# Side-chain swaps in a minibinder against a rhodanese-like domain-containing protein

The target was a rhodanese-like domain-containing protein from a Gammaproteobacteria bacterium.

Target sequence: MTSRLNAYWPRLAGLFLLGVIGFAAHAGEEGESPPSVEGATTIDIPEAQRLHAAGVKFIDVRNPRLFARRHVPGAIHLNLTDDFNLANLSATVGKDEPFVIYCSGITCSRSSDAAAWAVEWGFSQVKYFREGMAGWRDAGLPMVTSDD

Starting binder sequence: SEEAEKEQRRLEKLLSKEQRKELREIAKFLRKNLGEPKTREQARAALQQFSEKIFDDPTMTKRQRHITQRRLMIEYKKALRELKAQ

Modelled complex:
Amino acid sequence: MTSRLNAYWPRLAGLFLLGVIGFAAHAGEEGESPPSVEGATTIDIPEAQRLHAAGVKFIDVRNPRLFARRHVPGAIHLNLTDDFNLANLSATVGKDEPFVIYCSGITCSRSSDAAAWAVEWGFSQVKYFREGMAGWRDAGLPMVTSDD
Amino acid sequence: SEEAEKEQRRLEKLLSKEQRKELREIAKFLRKNLGEPKTREQARAALQQFSEKIFDDPTMTKRQRHITQRRLMIEYKKALRELKAQ
């Protein structure tokens, strides 16, 4: 099976990052994530709690430091930038198996990005938990923390 | 969508000048090549091939990879809308 899209991959420069101070180290939580993702189901806190109690898998797409600090009990960590790809998600959930994707909360675009990818990869029961870890914590639901 | 493009522009400002220049060239490449598919299935195959190239590119930082993957999804959805309009 030959791909007709094996065109030249345009890179202008090699590995030339003489790593110098960028002060723009932390950013990226500004603005609001979309309220819905086409092909996914947006769920609220009561539905997230119900699905969690039913044993539905939760995928945490946050960076490793945030996951280590606290996360939904039993959540599977697939860091968006490193681990969230078709191969790893397929190894984690079935294509027709319901699962929940979450990140930090309504200002975190990682979960909507991940949900959009999962839909395009053919996963049919993507649950987009937009309120995320902040909503889960504020509702008083159980968490795994670094003090556990 | 306008929200997706707005967030993308915000994220792109986190890149260096050289990295933004590279992203512009990749975006041009993606627009051209995502316009070739004639069916949704072909477009999805292209999406997956380009996503793998970005994921596996050893010269990209984690930030570059994330922002480039987002640009790819934006351009893909534009291509799908044009395909449906036909």
């Amino acid at each position: 099976m030959t791909s007709r899209l094996n065109a030249y991959w345009p890179r202008l420069a090699g590995l030339f990052l003489l790593g110098v101070i960028g002060f723009a180290a932390h950013a990226g939580e500004e603005g609001e994530s979309p309220p819905s993702v086409e092909g996914a189901t947006t769920i609220d806190i009561p539905e997230a709690q119900r699905l969690h109690a039913a044993g539905v898998k939760f995928i945490d797409v946050r960076n490793p430091r945030l996951f280590a600090r606290r996360h939904v009990p039993g959540a599977i960590h697939l860091n968006l930038t490193d681990d969230f790809n078709l191969a790893n998600l397929s190894a984690t959930v079935g294509k027709d198996e319901p699962f929940v994707i979450y990140c930090s909360g309504i200002t975190c675009s990682r979960s909507s990005d991940a949900a959009a990818w999962a839909v395009e990869w053919g996963f049919s029961q993507v649950k987009y938990f937009r309120e995320g870890m902040a909503g889960w914590r504020d509702a008083g639901l159980p968490m795994v923390t670094s003090d556990d | 969508s306008e929200e997706a493009e707005k967030e993308q522009r915000r994220l792109e400002k986190l890149l260096s000048k050289e990295q933004r220049k590279e992203l512009r060239e990749i975006a041009k490449f993606l627009r051209k090549n995502l316009g070739e598919p004639k069916t949704r299935e072909q477009a999805r195959a292209a999406l997956q091939q380009f996503s793998e190239k970005i994921f596996d590119d050893p010269t990209m930082t984690k930030r570059q990879r994330h922002i480039t993957q987002r640009r790819l999804m934006i351009e893909y959805k534009k291509a799908l809308r044009e395909l449906k309009a036909q």

All structures and binding changes reported here were predicted computationally, and none was measured.

## 1. E22D+R65Y+Q69V

Computationally, the binder carrying E22D+R65Y+Q69V bound far less favorably than the starting design. Binder Q69, in helix 4, had packed against target W117, while E22 had only grazed target R11 and A13, and R65 target T81. The variant could not be placed reliably on the target, so its contacts were unknown and no single swap could be blamed. The starting sequence remained the working design.

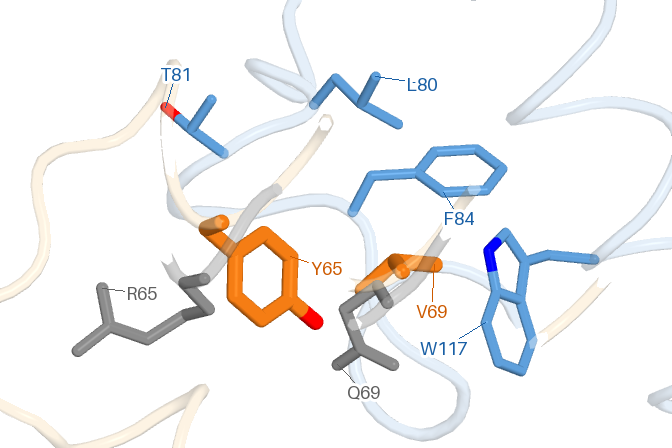
R65Y and Q69V overlaid on the earlier pose near target L80, T81, F84 and W117, with old side chains gray, new ones orange and target residues blue. Only one of the repeated predictions is pictured each time, with dashes for its possible hydrogen bonds; the discussion ignores those that don't recur across predictions.

## 2. L11T

For the L11T variant, predicted binding deteriorated. Binder L11, in helix 1, had made no lasting target contact, and the variant had no dependable pose, so contacts did not explain the loss. Threonine favors helices less than leucine does and may have unsettled the binder's own fold. The swap was dropped.

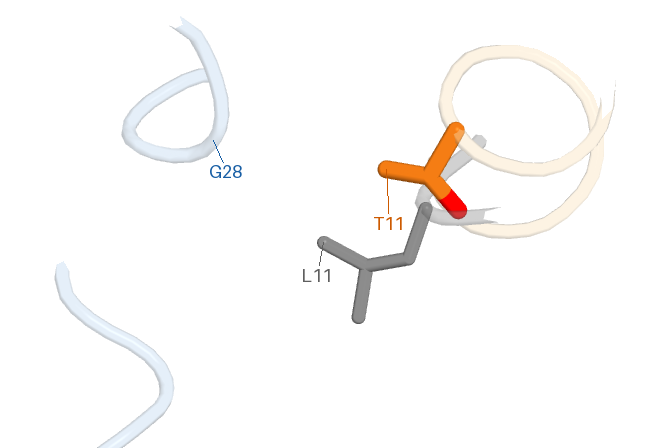
L11T overlaid on the earlier pose near target G28.

## 3. S51T

S51T greatly diminished modelled binding. Binder S51, in helix 3, had rested against target W117, and with threonine the binder's placement became uncertain. Threonine keeps the hydroxyl but adds a methyl branch beside the backbone, which may have crowded the interface or strained the helix. Serine was retained.

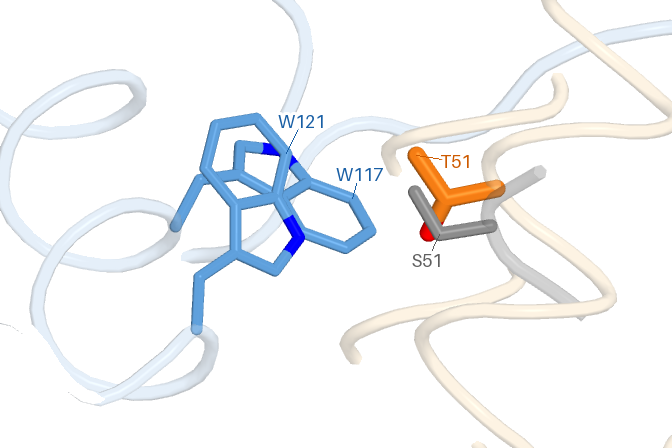
S51T with target W117 and W121.

## 4. M73F

With M73F, the binder was predicted to hold the target less firmly. Binder M73, in helix 4, had lain across target A116, W117 and E120, whereas no trustworthy pose emerged with F73. Both side chains are hydrophobic, so a flexible chain probably fitted this surface better than a rigid ring. Methionine stayed.

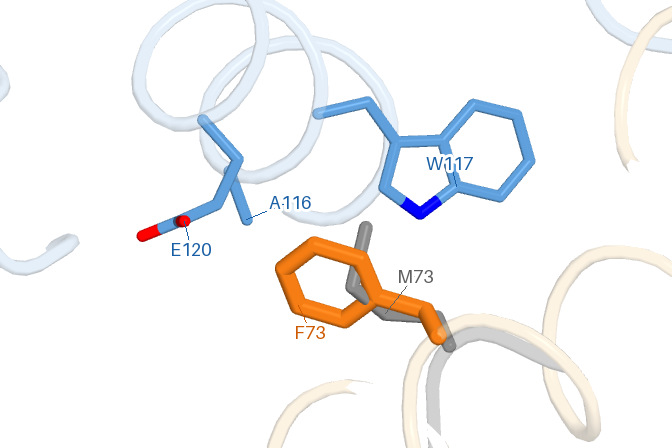
M73F with target A116, W117 and E120.

## 5. T59S

The T59S variant bound about as strongly as the working design in the prediction. Binder T59, in a loop, had only brushed target R11, while S59 formed a hydrogen bond to it. The pose shifted, and binder F50 gained packing against target L5. These added contacts brought no clear benefit, and the swap was not carried forward.

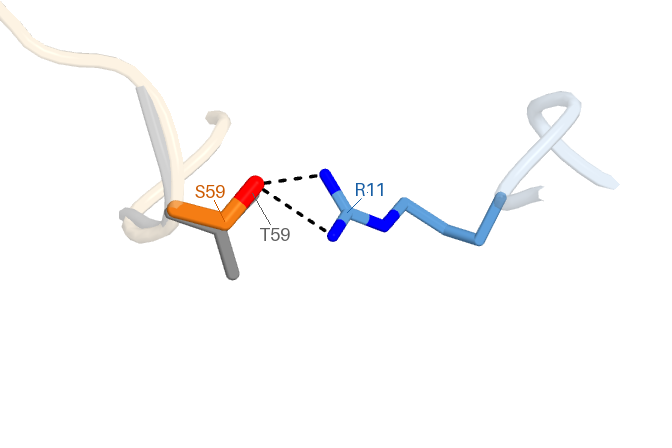
T59S with target R11, the old binder overlaid on the new pose.

## 6. R63I+Q69A

The computed verdict on R63I+Q69A was a loss. In binder helix 4, R63 had lacked a stable target partner, while Q69 had packed against target W117. The variant gave no reliable pose. Alanine may have been too short to cover the tryptophan, although its effect could not be separated from that of R63I. Neither swap was kept.

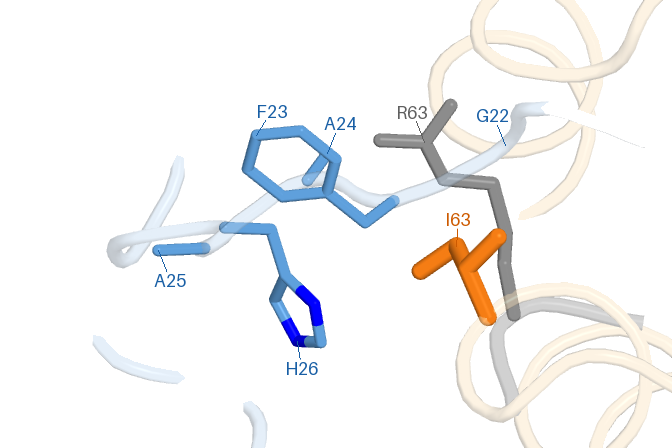
R63I with target G22, F23, A24, A25 and H26.

## 7. R65I

Computationally, the binder carrying R65I bound much less favorably than the working design. Binder R65, in helix 4, had made only glancing contact with target T81, too little to explain so large a loss, and the variant could not be positioned with confidence. A long polar side chain may have suited this site better than a branched hydrophobic one. Arginine was retained.

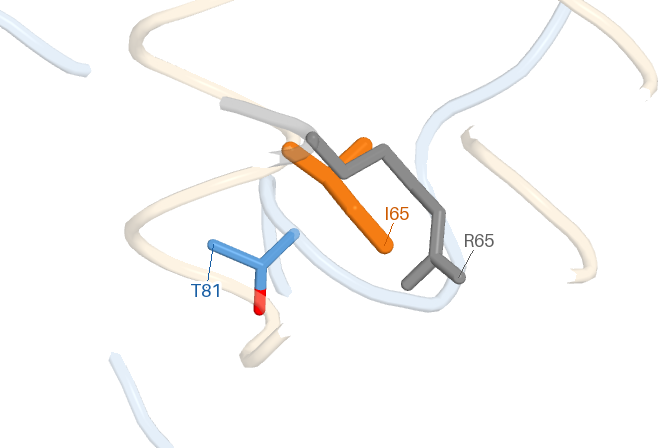
R65I overlaid on the earlier pose near target T81.

## 8. A46I+D57E+R65Y

For the A46I+D57E+R65Y variant, predicted binding deteriorated sharply. Binder A46, in helix 3, had held no steady contact, loop residue D57 had skimmed target W9, and R65 had skimmed target T81. No credible pose remained, and the variant was discarded. The loss agreed with the earlier replacements of R65, though the other two swaps could also have contributed.

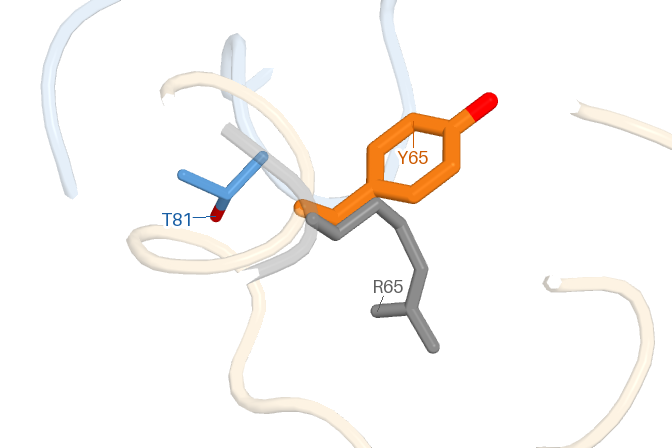
R65Y overlaid on the earlier pose near target T81.

## 9. L47F+Q69M

L47F+Q69M greatly enhanced modelled binding. Binder L47, in helix 3, had packed against target W117 and E120, and F47 kept both contacts while also reaching target W121. In helix 4, M69 lay against target W117 as glutamine had.

The pose shifted. Binder Q48 gained a hydrogen bond to the backbone of target E120 and packing against W121, and binder F50 met target L5, while binder S51 and L72 left target W117. A larger aromatic ring and a nonpolar methionine plausibly covered the two tryptophans better, but neither swap was tested alone. This variant became the working design.

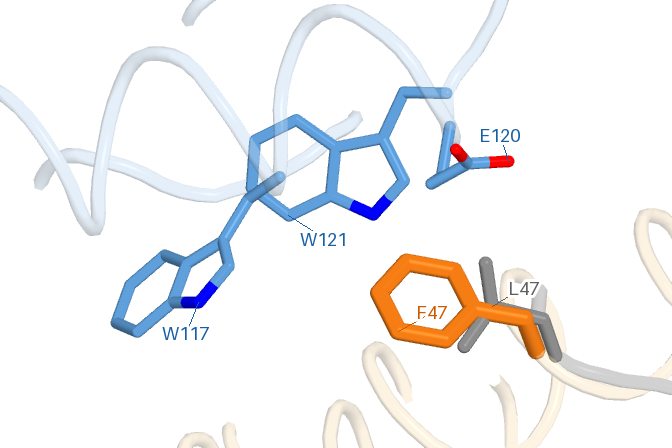
L47F with target W117, E120 and W121.

## 10. E22T+M69K

With E22T+M69K, the binder was predicted to hold the target far less firmly. In the working design, binder E22, in helix 2, had formed a salt bridge with target R11, and M69 had covered target W117. The variant's placement was uncertain. Losing the acidic partner of R11, putting a charge into a largely nonpolar patch, or both could have been responsible. Both swaps were dropped.

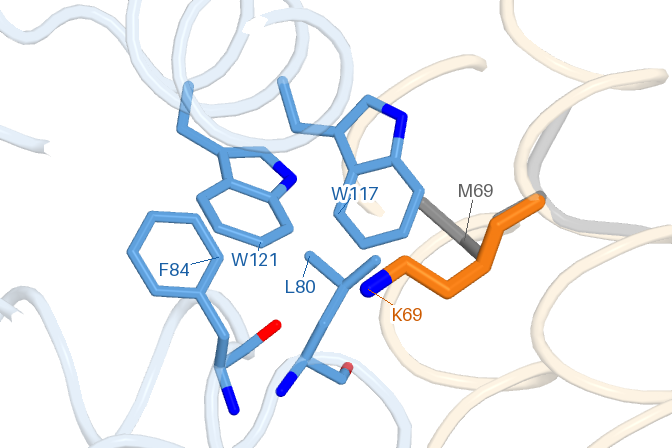
M69K overlaid on the earlier pose near target L80, F84, W117 and W121.

## 11. H66Y

The H66Y variant bound more strongly than the working design in the prediction. Binder H66, in helix 4, had packed against target L80 and W117 and hydrogen-bonded to D113. Y66 preserved these interactions and added packing against D113, a contact that binder R70 lost as the pose shifted. The larger ring probably filled the site more fully while still offering the carboxylate a hydrogen-bond donor. H66Y joined the working design.

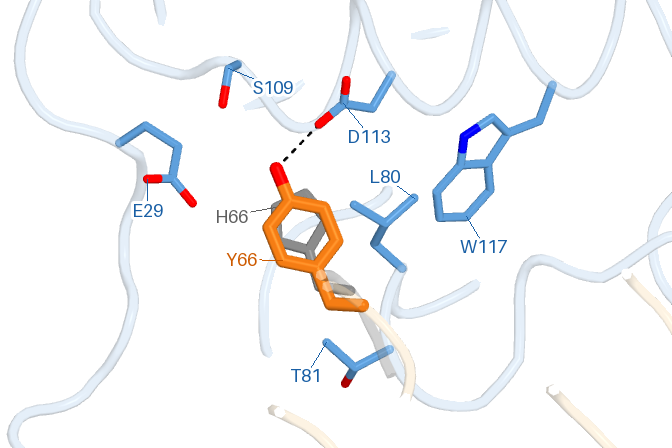
H66Y with target E29, L80, T81, S109, D113 and W117.

## 12. F55D

The computed verdict on F55D was a loss. Binder F55, in helix 3, had contacted target D82, F84, N85 and W117, of which D55 kept only N85. In the shifted pose, binder M69 reached target W121, but binder E22 left target L12, Q48 left target L86, and R65 lost its hydrogen bond to the backbone of target T81. Aspartate likely offered too little nonpolar surface and may have been repelled by target D82. Phenylalanine stayed.

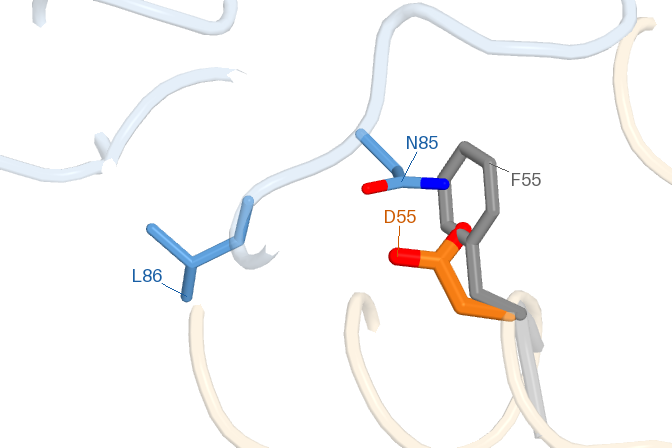
F55D with target N85 and L86, the old binder overlaid on the new pose.

## 13. E22S+K53D+M69Q

Computationally, the binder carrying E22S+K53D+M69Q bound far less favorably than the working design. It adopted a different pose. Binder E22 had packed against target L12, whereas S22 found no lasting partner. In helix 3, K53 had lain against target W9, which D53 scarcely reached. Q69 still contacted target W117, as methionine had.

The shorter side chains at 22 and 53 may have loosened the hold on the target's N-terminal segment, and glutamine may have suited W117 less well. These effects could not be separated, and none of the swaps was kept.

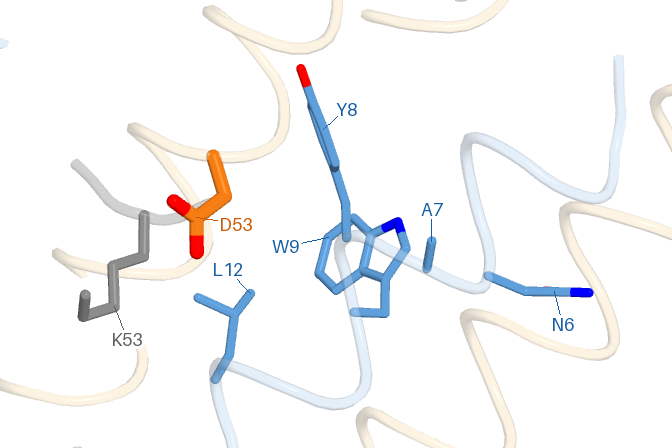
K53D with target N6, A7, Y8, W9 and L12.

## 14. Q19N+R40F+E52K

For the Q19N+R40F+E52K variant, predicted binding deteriorated. Binder positions 19, in helix 2, and 40, in helix 3, had no stable target contact before or after. Binder E52, also in helix 3, had packed against target L86, but K52 did not. As the pose shifted, binder Q48 also left L86, and I26 left target W9. The lost packing offered a plausible cause without singling out one swap. The working design was unchanged.

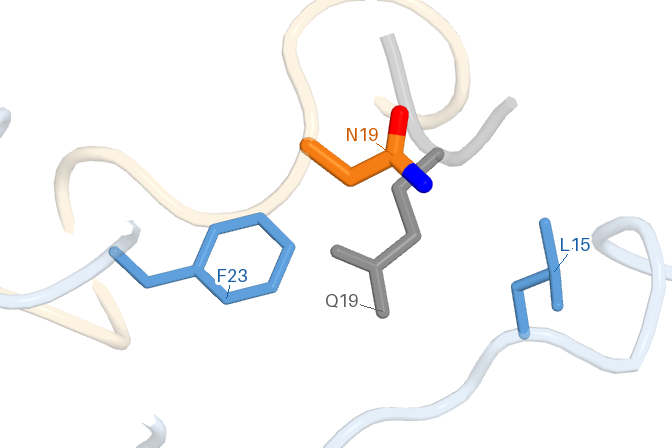
Q19N with target L15 and F23.

## 15. E52I+R63E+K84R

E52I+R63E+K84R enhanced modelled binding. Binder I52 packed against target L86 as glutamate had. In helix 4, E63 rested on target F23, which arginine had only grazed, and position 84 still made no steady contact. The pose shifted, and binder Q48 lost its packing against L86. Isoleucine is a natural hydrophobic partner for leucine, and the closer contact with F23 may also have helped, but the gain could be assigned only to the set. All three swaps entered the working design.

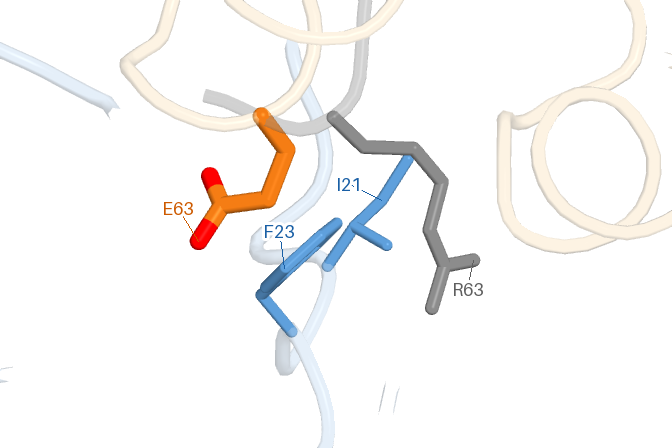
R63E with target I21 and F23.

## 16. F47N+R70Y

With F47N+R70Y, the binder was predicted to hold the target much less firmly. Binder F47 had covered target W117, E120 and W121, and R70, in helix 4, had formed a salt bridge with target D113 and packed against it. No reliable pose was obtained. Small, polar asparagine was unlikely to replace the aromatic packing, and tyrosine lacks the charge for the salt bridge, so either swap could have been costly. Both were rejected.

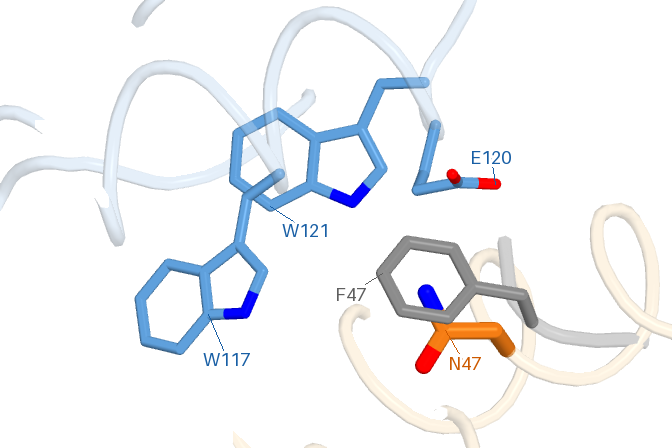
F47N with target W117, E120 and W121.

## 17. F29L+S51F+D57Y

The F29L+S51F+D57Y variant bound far less strongly than the working design in the prediction. Binder F29, in helix 2, had packed against target Y8, W9 and P10. Binder S51 had both contacted and hydrogen-bonded to target W121, and D57 had hydrogen-bonded to target W9. The variant could not be placed with confidence. Crowding at position 51 would be consistent with S51T, but the loss of the ring at 29 or the carboxylate at 57 may also have mattered. The variant was discarded.

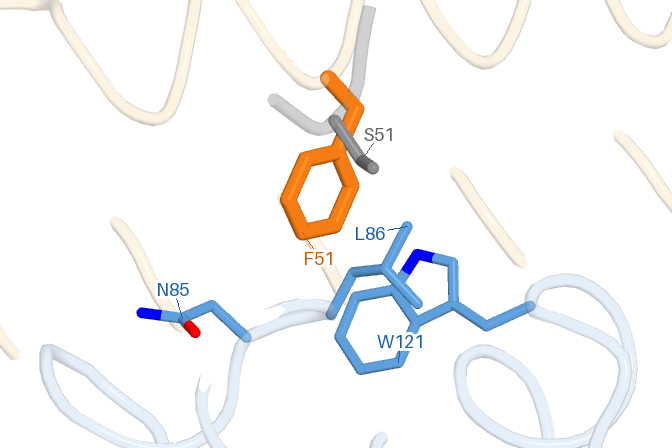
S51F overlaid on the earlier pose near target N85, L86 and W121.

## Final design and target preferences

The best design was variant 15, which carried L47F+E52I+R63E+H66Y+Q69M+K84R relative to the start. It was predicted to bind far better than the starting design, with a confidently modelled interface.

Final binder sequence: SEEAEKEQRRLEKLLSKEQRKELREIAKFLRKNLGEPKTREQARAAFQQFSIKIFDDPTMTKEQRYITMRRLMIEYKKALRELRAQ

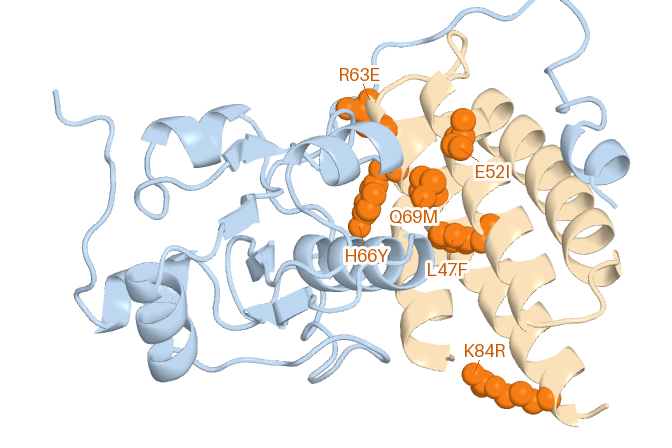
The whole final complex, with the target pale blue, the binder pale orange and side chains that differ from the start shown as orange spheres.

The predictions favored aromatic and other nonpolar side chains from binder helices 3 and 4 around target W117 and W121. Binder F47 spanned both rings, flexible M69 and M73 lay against W117, and Y66 combined ring packing with a hydrogen bond to target D113. Single swaps supported tyrosine over histidine at 66, methionine over phenylalanine at 73, and serine over threonine at 51. The support for F47 and M69 came only from combined swaps.

Along target residues 80–86, the predictions favored an aromatic ring at binder 55 and arginine at 65, with hydrophobic I52 adopted as part of a set. Target W9 formed another center of contact, met by aromatic F29, the aliphatic parts of K53 and I54, and hydrogen-bonding D57 from the binder. Basic binder residues complemented the target's acids in the final model: R44 paired with E120, K62 with D82, R70 with D113, and K77 with E38 and E120. None of these salt bridges was tested alone.

The predictions disfavored extra bulk at binder 51, a rigid ring at 73, aspartate at 55, isoleucine at 65 and, despite the lack of steady target contact there, threonine at 11. On the weaker evidence of combined swaps, they also disfavored a small polar residue at 47, short or polar residues at 69, shorter side chains at 22 and 53, and loss of the positive charge at 70.